# Designing an antibody Fv against an antibiotic biosynthesis monooxygenase

The target is an antibiotic biosynthesis monooxygenase from Propionibacteriales.

Target sequence: MLVISRFRYDEDLADRAQAELESCVSHLSLCTGYLRGTIARALDDQTLWVLTTSWEHVGAYRRAMSSYQIKMHVVPLLSYAIDEPSAYEVIFGEGATVPNEVKARGDDS

Starting Fv, numbered sequentially along each chain: VH: QVQLQQSGAELVKPGASVKLSCKASGYRITTRWMQWVKQRPGQGLEWIGEILSRAGVINYNQKFKGKATLTVDTSSSTAYMQLSSLTSEDSAVYYCANEYFLPLYWGQGTTLTVSS VL: DVVMTQTPLSLPVSLGDQASISCRSSQSLLPNDGKNALHWYLQKPGQSPKLLIYKVSNRYSGVPDRFSGSGSGTDFTLKISRVEAEDLGVYFCSQAFDWPITFGGGTKLEIK

The two are predicted to dock like this:
Amino acid sequence: MLVISRFRYDEDLADRAQAELESCVSHLSLCTGYLRGTIARALDDQTLWVLTTSWEHVGAYRRAMSSYQIKMHVVPLLSYAIDEPSAYEVIFGEGATVPNEVKARGDDS
Amino acid sequence: QVQLQQSGAELVKPGASVKLSCKASGYRITTRWMQWVKQRPGQGLEWIGEILSRAGVINYNQKFKGKATLTVDTSSSTAYMQLSSLTSEDSAVYYCANEYFLPLYWGQGTTLTVSS
Amino acid sequence: DVVMTQTPLSLPVSLGDQASISCRSSQSLLPNDGKNALHWYLQKPGQSPKLLIYKVSNRYSGVPDRFSGSGSGTDFTLKISRVEAEDLGVYFCSQAFDWPITFGGGTKLEIK
Repeated sequence: MLVISRFRYDEDLADRAQAELESCVSHLSLCTGYLRGTIARALDDQTLWVLTTSWEHVGAYRRAMSSYQIKMHVVPLLSYAIDEPSAYEVIFGEGATVPNEVKARGDDS
Repeated sequence: QVQLQQSGAELVKPGASVKLSCKASGYRITTRWMQWVKQRPGQGLEWIGEILSRAGVINYNQKFKGKATLTVDTSSSTAYMQLSSLTSEDSAVYYCANEYFLPLYWGQGTTLTVSS
Repeated sequence: DVVMTQTPLSLPVSLGDQASISCRSSQSLLPNDGKNALHWYLQKPGQSPKLLIYKVSNRYSGVPDRFSGSGSGTDFTLKISRVEAEDLGVYFCSQAFDWPITFGGGTKLEIK
């Protein structure tokens, strides 16, 4: 399971952006079922940042988002994210959850 | 300024359903937890559940699973709670409340009376 | 579910008295930051609940310093050093540590 959140920070706030997003990942990384997290910035737009996390399954993500520590330290930052869908099922590639029908087709068996 | 404006009092018959509304202003409704709380006279406060529509997360108190259904309409900035199969035990004041880790900003409450 | 037990249910006082309200949880309230996720609300007649104290001892914005909270683990106390007429109403403790959020049964602070 993949979660993607994008943020706008003014160019002169890059240090704050990094610190806030790193703190967010630090809290998320302690949650059961957290797999990895990445903070990146758009190559052609120094104001656009992305936080990407991956999780074992949707249940792990939902439990993390409902926990006191994440509600206190992470959800407030996420409230400033660009208003767009953030939670994704991985269909293809690393960490894909493979439904029986999809996996059967992918095996060509 | 965060404000939550709830719908008016409801008088309904047992067995019916009702949909209570909570209109949010002063923030984007998708970005904070919207929580619902029941208050019956003499029985205090019961947390019903919460919704964070940005993340697609809805949590229910097990006691209210099957009774309450939480939704958000982002275009109207309105949260809804539908209560089904109403009984006299559902007669109460219902509050919506928001924020991140605790109910902080509360609506004024909606009185629901279930009477034959 | 974490059960919150509040005592007393009714607390008659004279204006100027000290008042003390107890809240006990059925499970320890952690976070590991050394403060428990225990909150206090006041509901005045005809109004919705309003936050007074969050995380055991932190007064919310605009709350007078005659309100203080203390405790840890399972036992928590709200104190009002000198009760004023505006303090009358029903006090609720709440835990937000574990899902679902639960509330104490309430303590009605009223004039003798």

All structures and effects on binding described here are computed, not measured.

## Round 1: Light-chain W99L

Light-chain W99L replaces a bulky CDR-L3 tryptophan that makes no consistent contact with the target. The modelled interface improves greatly over the starting design, and this variant becomes the reference, the design on which further mutations are made and judged.

The leucine only grazes target S66 and K71, and heavy-chain T30 loses its hydrogen bond to target D83. These contacts do not explain the gain. A smaller hydrophobic side chain may let the neighbouring loops sit more comfortably.

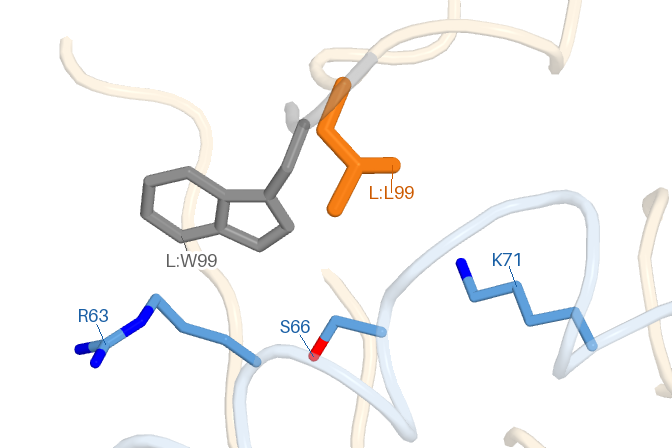
Light-chain W99L, with the old side chain in gray, the new one in orange, and target R63, S66 and K71 in blue. In every panel, a dashed line is a polar contact in that particular model; the description keeps to bonds found in a majority of the models.

## Round 2: Heavy-chain F101Y / light-chain F97L

Two phenylalanines change. Heavy-chain F101Y adds a hydroxyl to a CDR-H3 ring lying against target Y68, K71 and M72, while light-chain F97L shrinks a CDR-L3 residue resting on Y68. The pair is superior by the score, and both mutations enter the reference.

Each new residue keeps its predecessor's partners. Tyrosine may suit a partly polar environment, and leucine may fit more easily around the target's ring, but their contributions cannot be separated.

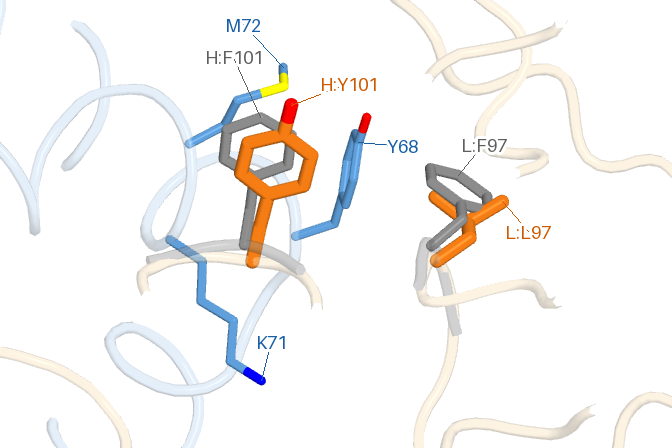
Heavy-chain F101Y / light-chain F97L beside target Y68, K71 and M72.

## Round 3: Light-chain N32D

Light-chain N32D puts a negative charge at a CDR-L1 position with no lasting target contact. The modelled interface is essentially unchanged, and the reference stands.

The aspartate brushes target Q69. Being about the size of asparagine and forming no salt bridge with the target, it probably has little to offer here.

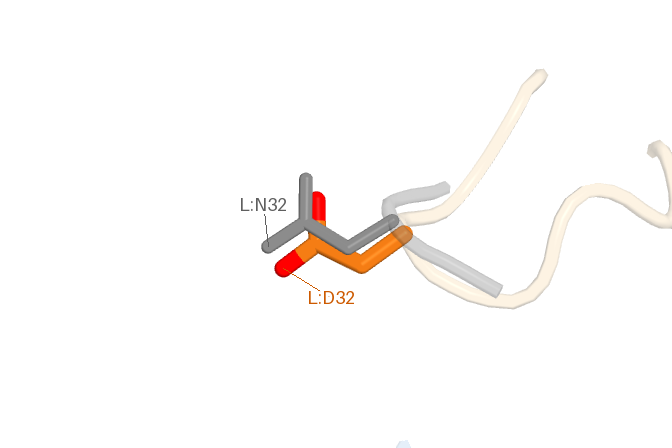
Light-chain N32D, with no target residue near enough to be drawn.

## Round 4: Heavy-chain R54L/L102A

Heavy-chain R54L/L102A alters two loops. R54, in CDR-H2, hydrogen-bonds to target S5 and to the backbone of target I82 and E84, whereas L102, in CDR-H3, has no regular partner on the target. The modelled interface deteriorates, and neither mutation is kept.

Heavy-chain L54 trades the hydrogen bonds for packing against target L78, heavy-chain A102 stays disengaged, and light-chain K55 gains contact with target M72. The cost could come from the lost bonds or from poorer internal support for CDR-H3.

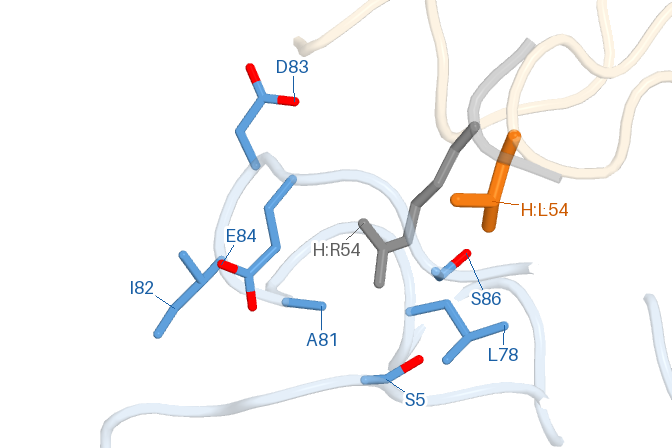
Heavy-chain R54L among target S5, L78, I82 and E84.

## Round 5: Heavy-chain R54L / light-chain A96V

Heavy-chain R54L again removes the arginine bonded to target S5, I82 and E84. It comes with light-chain A96V, at a CDR-L3 alanine that just reaches target Y68. The result is about level with the reference, which is retained.

The leucine again meets target L78, and the valine presses more fully on Y68. Hydrophobic packing may compensate for the missing hydrogen bonds, which casts suspicion on heavy-chain L102A in round 4.

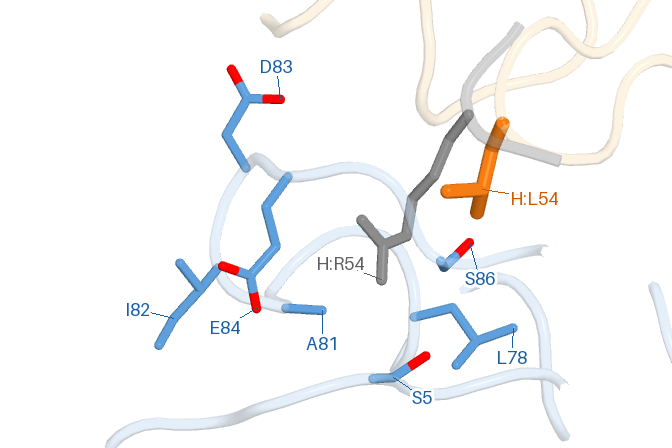
Heavy-chain R54L with target S5, L78 and the stretch from A81 to E84.

## Round 6: Light-chain A96V

Light-chain A96V now appears alone, enlarging the alanine at the edge of target Y68. By the score there is no appreciable difference, and the alanine stays.

The valine packs against Y68, so a fuller contact need not be a benefit. Since it is neutral alone, it is unlikely to be hiding a large penalty from heavy-chain R54L in round 5.

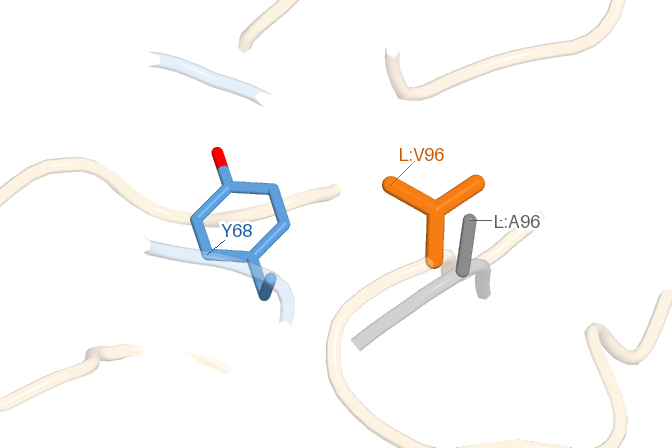
Light-chain A96V next to target Y68.

## Round 7: Light-chain K35T

Light-chain K35T exchanges a CDR-L1 lysine, which has no stable target contact, for a short, uncharged residue. The modelled interface neither improves nor deteriorates, leaving the reference in place.

The threonine makes glancing contact with target Y68. Neither length nor positive charge seems important at this peripheral position.

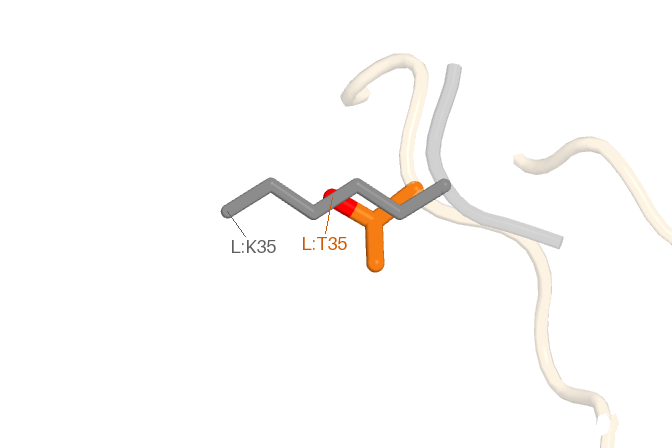
Light-chain K35T, with no target residue within drawing distance.

## Round 8: Heavy-chain R28I / light-chain D33G

Heavy-chain R28I replaces a CDR-H1 arginine that hydrogen-bonds to the backbone of target S79 and A81. Light-chain D33G removes a CDR-L1 side chain that lightly touches target Q69, M72 and H73. The variant is far inferior by the score and is discarded.

The isoleucine rests on target D83, but its side chain cannot donate hydrogen bonds, and the glycine loses touch with the target. Heavy-chain R54 also shifts, giving up the backbone of target I82 and E84 for that of L78 and a salt bridge with D83. Lost anchoring in CDR-H1, a floppier CDR-L1, or both could be responsible.

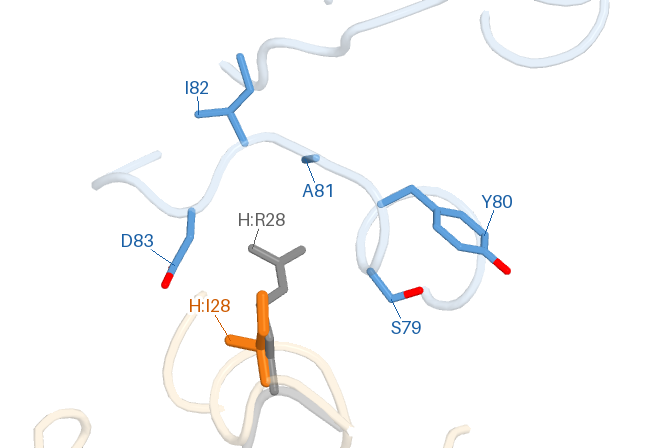
Heavy-chain R28I alongside target S79, A81 and D83.

## Round 9: Light-chain N36Q/A96V

Light-chain N36Q/A96V lengthens a CDR-L1 asparagine with no persistent target contact and again enlarges the alanine bordering target Y68. The modelled interface holds steady, so neither mutation is adopted.

The glutamine skims Y68, the valine packs against it, and light-chain K35 now reaches target M72. Extra material around this patch apparently adds little to the packing already there.

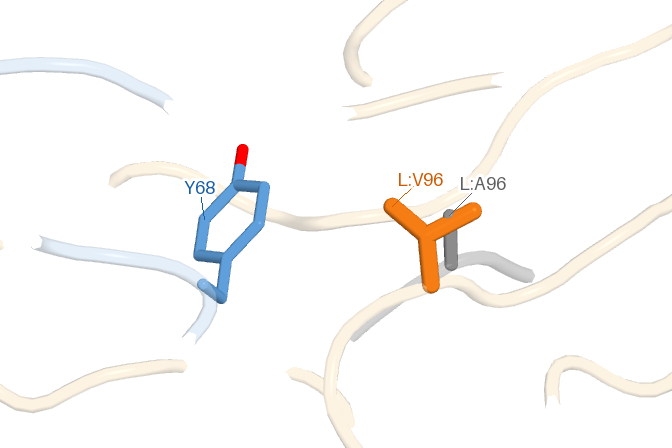
Light-chain A96V and the ring of target Y68.

## Round 10: Heavy-chain R54L/Y100D

Heavy-chain R54L/Y100D replaces the arginine bonded to target S5, I82 and E84 together with a CDR-H3 tyrosine. That tyrosine lies against target V75, P76 and S79 and hydrogen-bonds to S79. The modelled interface improves, and the double mutant becomes the reference.

The leucine packs against target L78, and the aspartate against target K71 and V75. Heavy-chain R32 gains contact with target S79, while heavy-chain W33 settles on target M65 and hydrogen-bonds to its backbone. A small acidic residue may complement K71 and let its neighbours approach. R54L brings no gain in its earlier pairings, which hints at a role for Y100D, but the two may depend on each other.

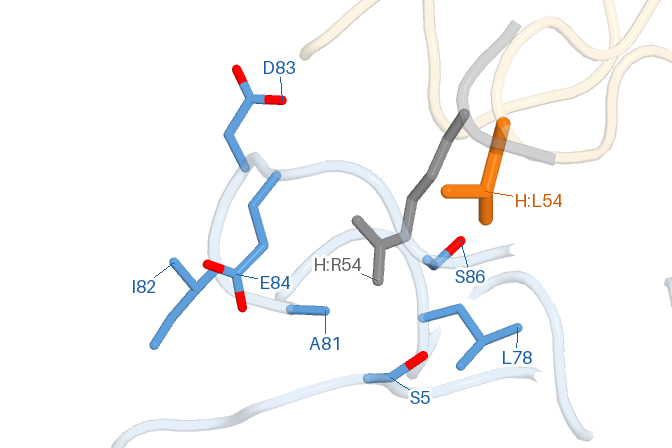
Heavy-chain R54L in the vicinity of target S5, L78, I82 and E84.

## Round 11: Light-chain N32D

Light-chain N32D is tried on the updated reference, where the asparagine faintly touches target Q69. The two designs are about equal by the score, and the asparagine is retained.

The aspartate has no steady partner on the target. Together with round 3, this suggests that marginal contact with Q69 from this position matters little.

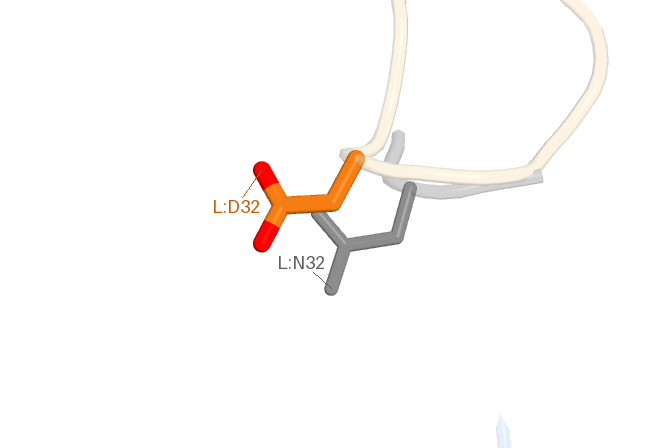
Light-chain N32D, with no target residue close enough to appear.

## Round 12: Light-chain A37N

Light-chain A37N introduces a larger, polar side chain where a CDR-L1 alanine sits against target Y68. The modelled interface deteriorates sharply, and the mutation is rejected.

The asparagine scarcely reaches Y68, and a new salt bridge between heavy-chain R28 and target D83 does not make up the loss. The alanine's methyl group probably fits a tight space beside the ring, where an amide is too large or too costly to shield from water.

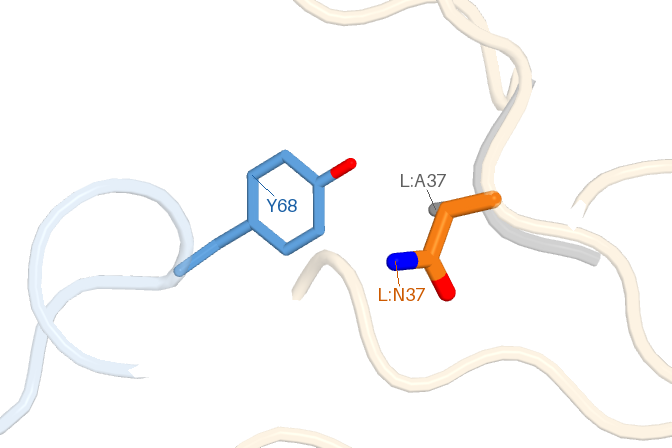
Light-chain A37N beside target Y68.

## Round 13: Heavy-chain T30S / light-chain P31A

Heavy-chain T30S trims a CDR-H1 threonine that now lacks regular target contact. Light-chain P31A replaces a CDR-L1 proline lying on target Y68. No clear change in the modelled interface follows, and the reference remains.

The serine stays out of contact, the alanine preserves the packing with Y68, and light-chain D33 leans on target Q69. Both substitutions appear mild enough to maintain the fit.

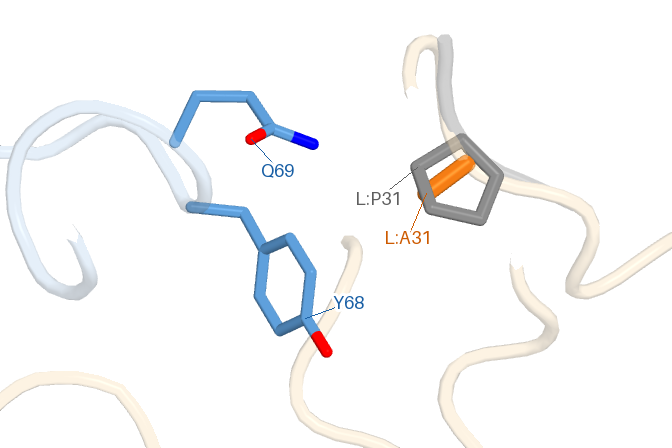
Light-chain P31A near target Y68 and Q69.

## Round 14: Light-chain P31A/K35T

Light-chain P31A/K35T changes the proline on target Y68 along with the nearby lysine, which does not engage the target. This variant is comparable to the reference by the score and is not carried forward.

The alanine still meets Y68, the threonine finds no lasting partner, and light-chain D33 again packs against target Q69. CDR-L1 seems to tolerate losing both the proline's rigidity and the lysine's charge.

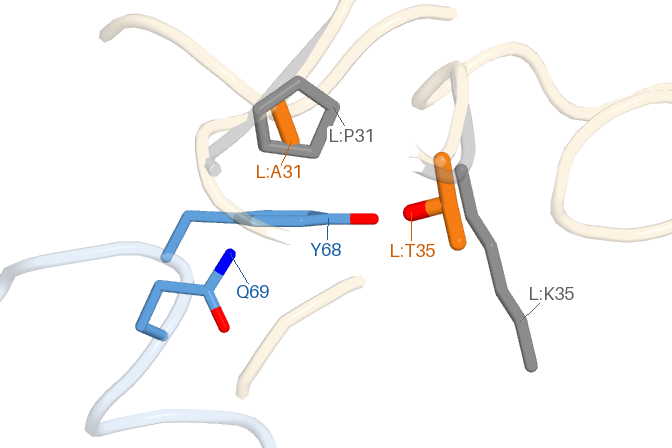
Light-chain P31A/K35T with target Y68 and Q69.

## Round 15: Light-chain P31A

Light-chain P31A alone isolates the proline that contacts target Y68. The modelled interface is about as good as before, and the reference keeps its proline.

Packing with Y68 persists, and light-chain D33 both touches and hydrogen-bonds to target Q69. That bond may bring little because it replaces similar bonds to water.

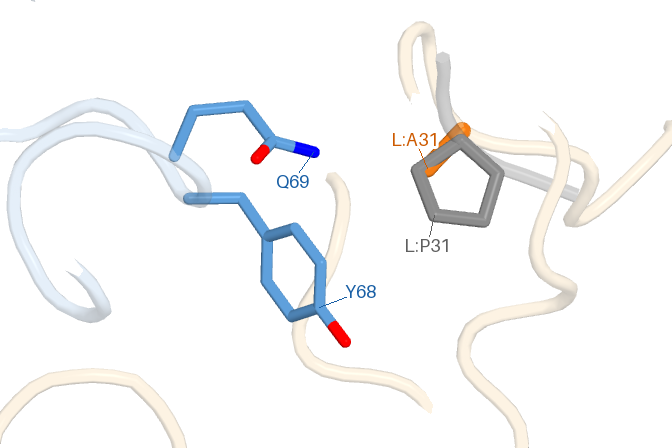
Light-chain P31A shown with target Y68 and Q69.

## Round 16: Heavy-chain L102A / light-chain K35T

Heavy-chain L102A and light-chain K35T shorten two side chains, neither in consistent contact with the target. The combination is inferior by the score and is set aside.

The alanine remains disengaged, the threonine grazes target Y68 and M72, and light-chain D33 gains a hydrogen bond to target Q69. These contacts do not account for the decline. K35T is tolerated in rounds 7 and 14, whereas both variants with L102A lose ground, so the leucine may support CDR-H3 from within, although L102A is never tested alone.

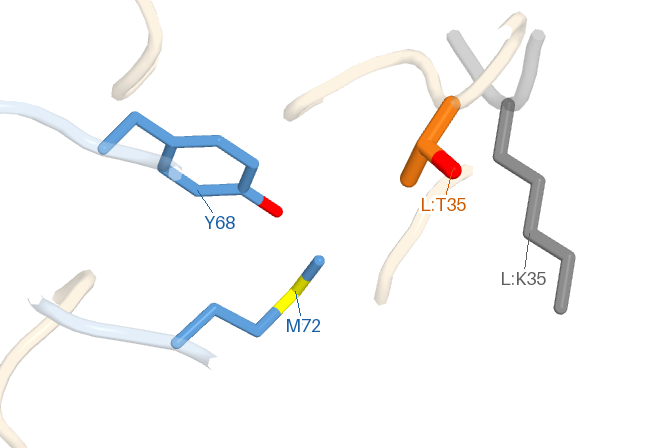
Light-chain K35T near target Y68 and M72.

## Round 17: Heavy-chain R32P / light-chain D33N

Heavy-chain R32P replaces a CDR-H1 arginine resting on target P76 and S79. Light-chain D33N neutralises the aspartate that brushes target Q69, M72 and H73. The modelled interface deteriorates greatly, and the reference stands.

Neither new residue keeps contact with the target. Heavy-chain W33 loses target V75, although heavy-chain T31 and D100 pick up target L78 and P76, respectively. Proline may distort CDR-H1 and displace the adjacent tryptophan, but the lost light-chain charge could also contribute.

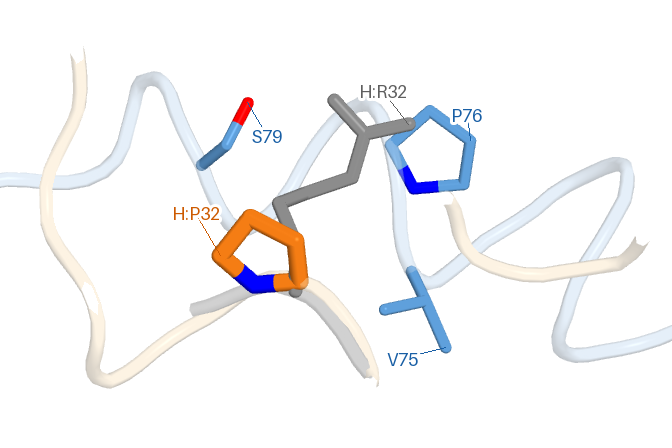
Heavy-chain R32P with target V75, P76 and S79.

## The final design and what the predictions favor

The best design is the reference from round 10, carrying light-chain F97L/W99L and heavy-chain R54L/Y100D/F101Y. It is far superior to the start by the score, and its interface is predicted with confidence.

Final sequence: VH: QVQLQQSGAELVKPGASVKLSCKASGYRITTRWMQWVKQRPGQGLEWIGEILSLAGVINYNQKFKGKATLTVDTSSSTAYMQLSSLTSEDSAVYYCANEDYLPLYWGQGTTLTVSS VL: DVVMTQTPLSLPVSLGDQASISCRSSQSLLPNDGKNALHWYLQKPGQSPKLLIYKVSNRYSGVPDRFSGSGSGTDFTLKISRVEAEDLGVYFCSQALDLPITFGGGTKLEIK

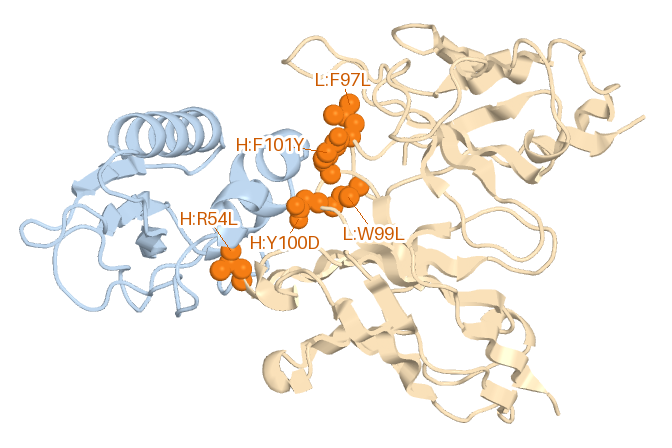
The final complex, with the target in pale blue, the binder in pale orange and side chains that differ from the start as orange spheres.

The predictions favor a binder that covers the target's helical surface from Y61 to Y80. Around target Y68, they favor the aromatic heavy-chain Y101 and compact nonpolar light-chain residues: alanine at 37, leucine at 97, and proline or alanine at 31. At light-chain 99, leucine is strongly preferred to tryptophan.

Target K71 is met by acidic and aromatic groups, with a salt bridge from heavy-chain E50 and packing from heavy-chain W33, D100 and Y101. Hydrophobic heavy-chain L52 and L54 cover target M65 and L78, although L54 is part of a gain only alongside D100. Heavy-chain R28 donates hydrogen bonds to the backbone of target S79 and A81, and the long heavy-chain R32 lies on target P76 and S79.

The clearest thing to avoid is a larger, polar residue such as asparagine at light-chain 37. Paired mutations also argue, less certainly, against removing heavy-chain R28, placing proline at heavy-chain 32, shortening heavy-chain L102 or replacing light-chain D33. Extra contacts at the rim bring no clear predicted gain in binding, and the models appear to favor a close fit held by well-supported loops.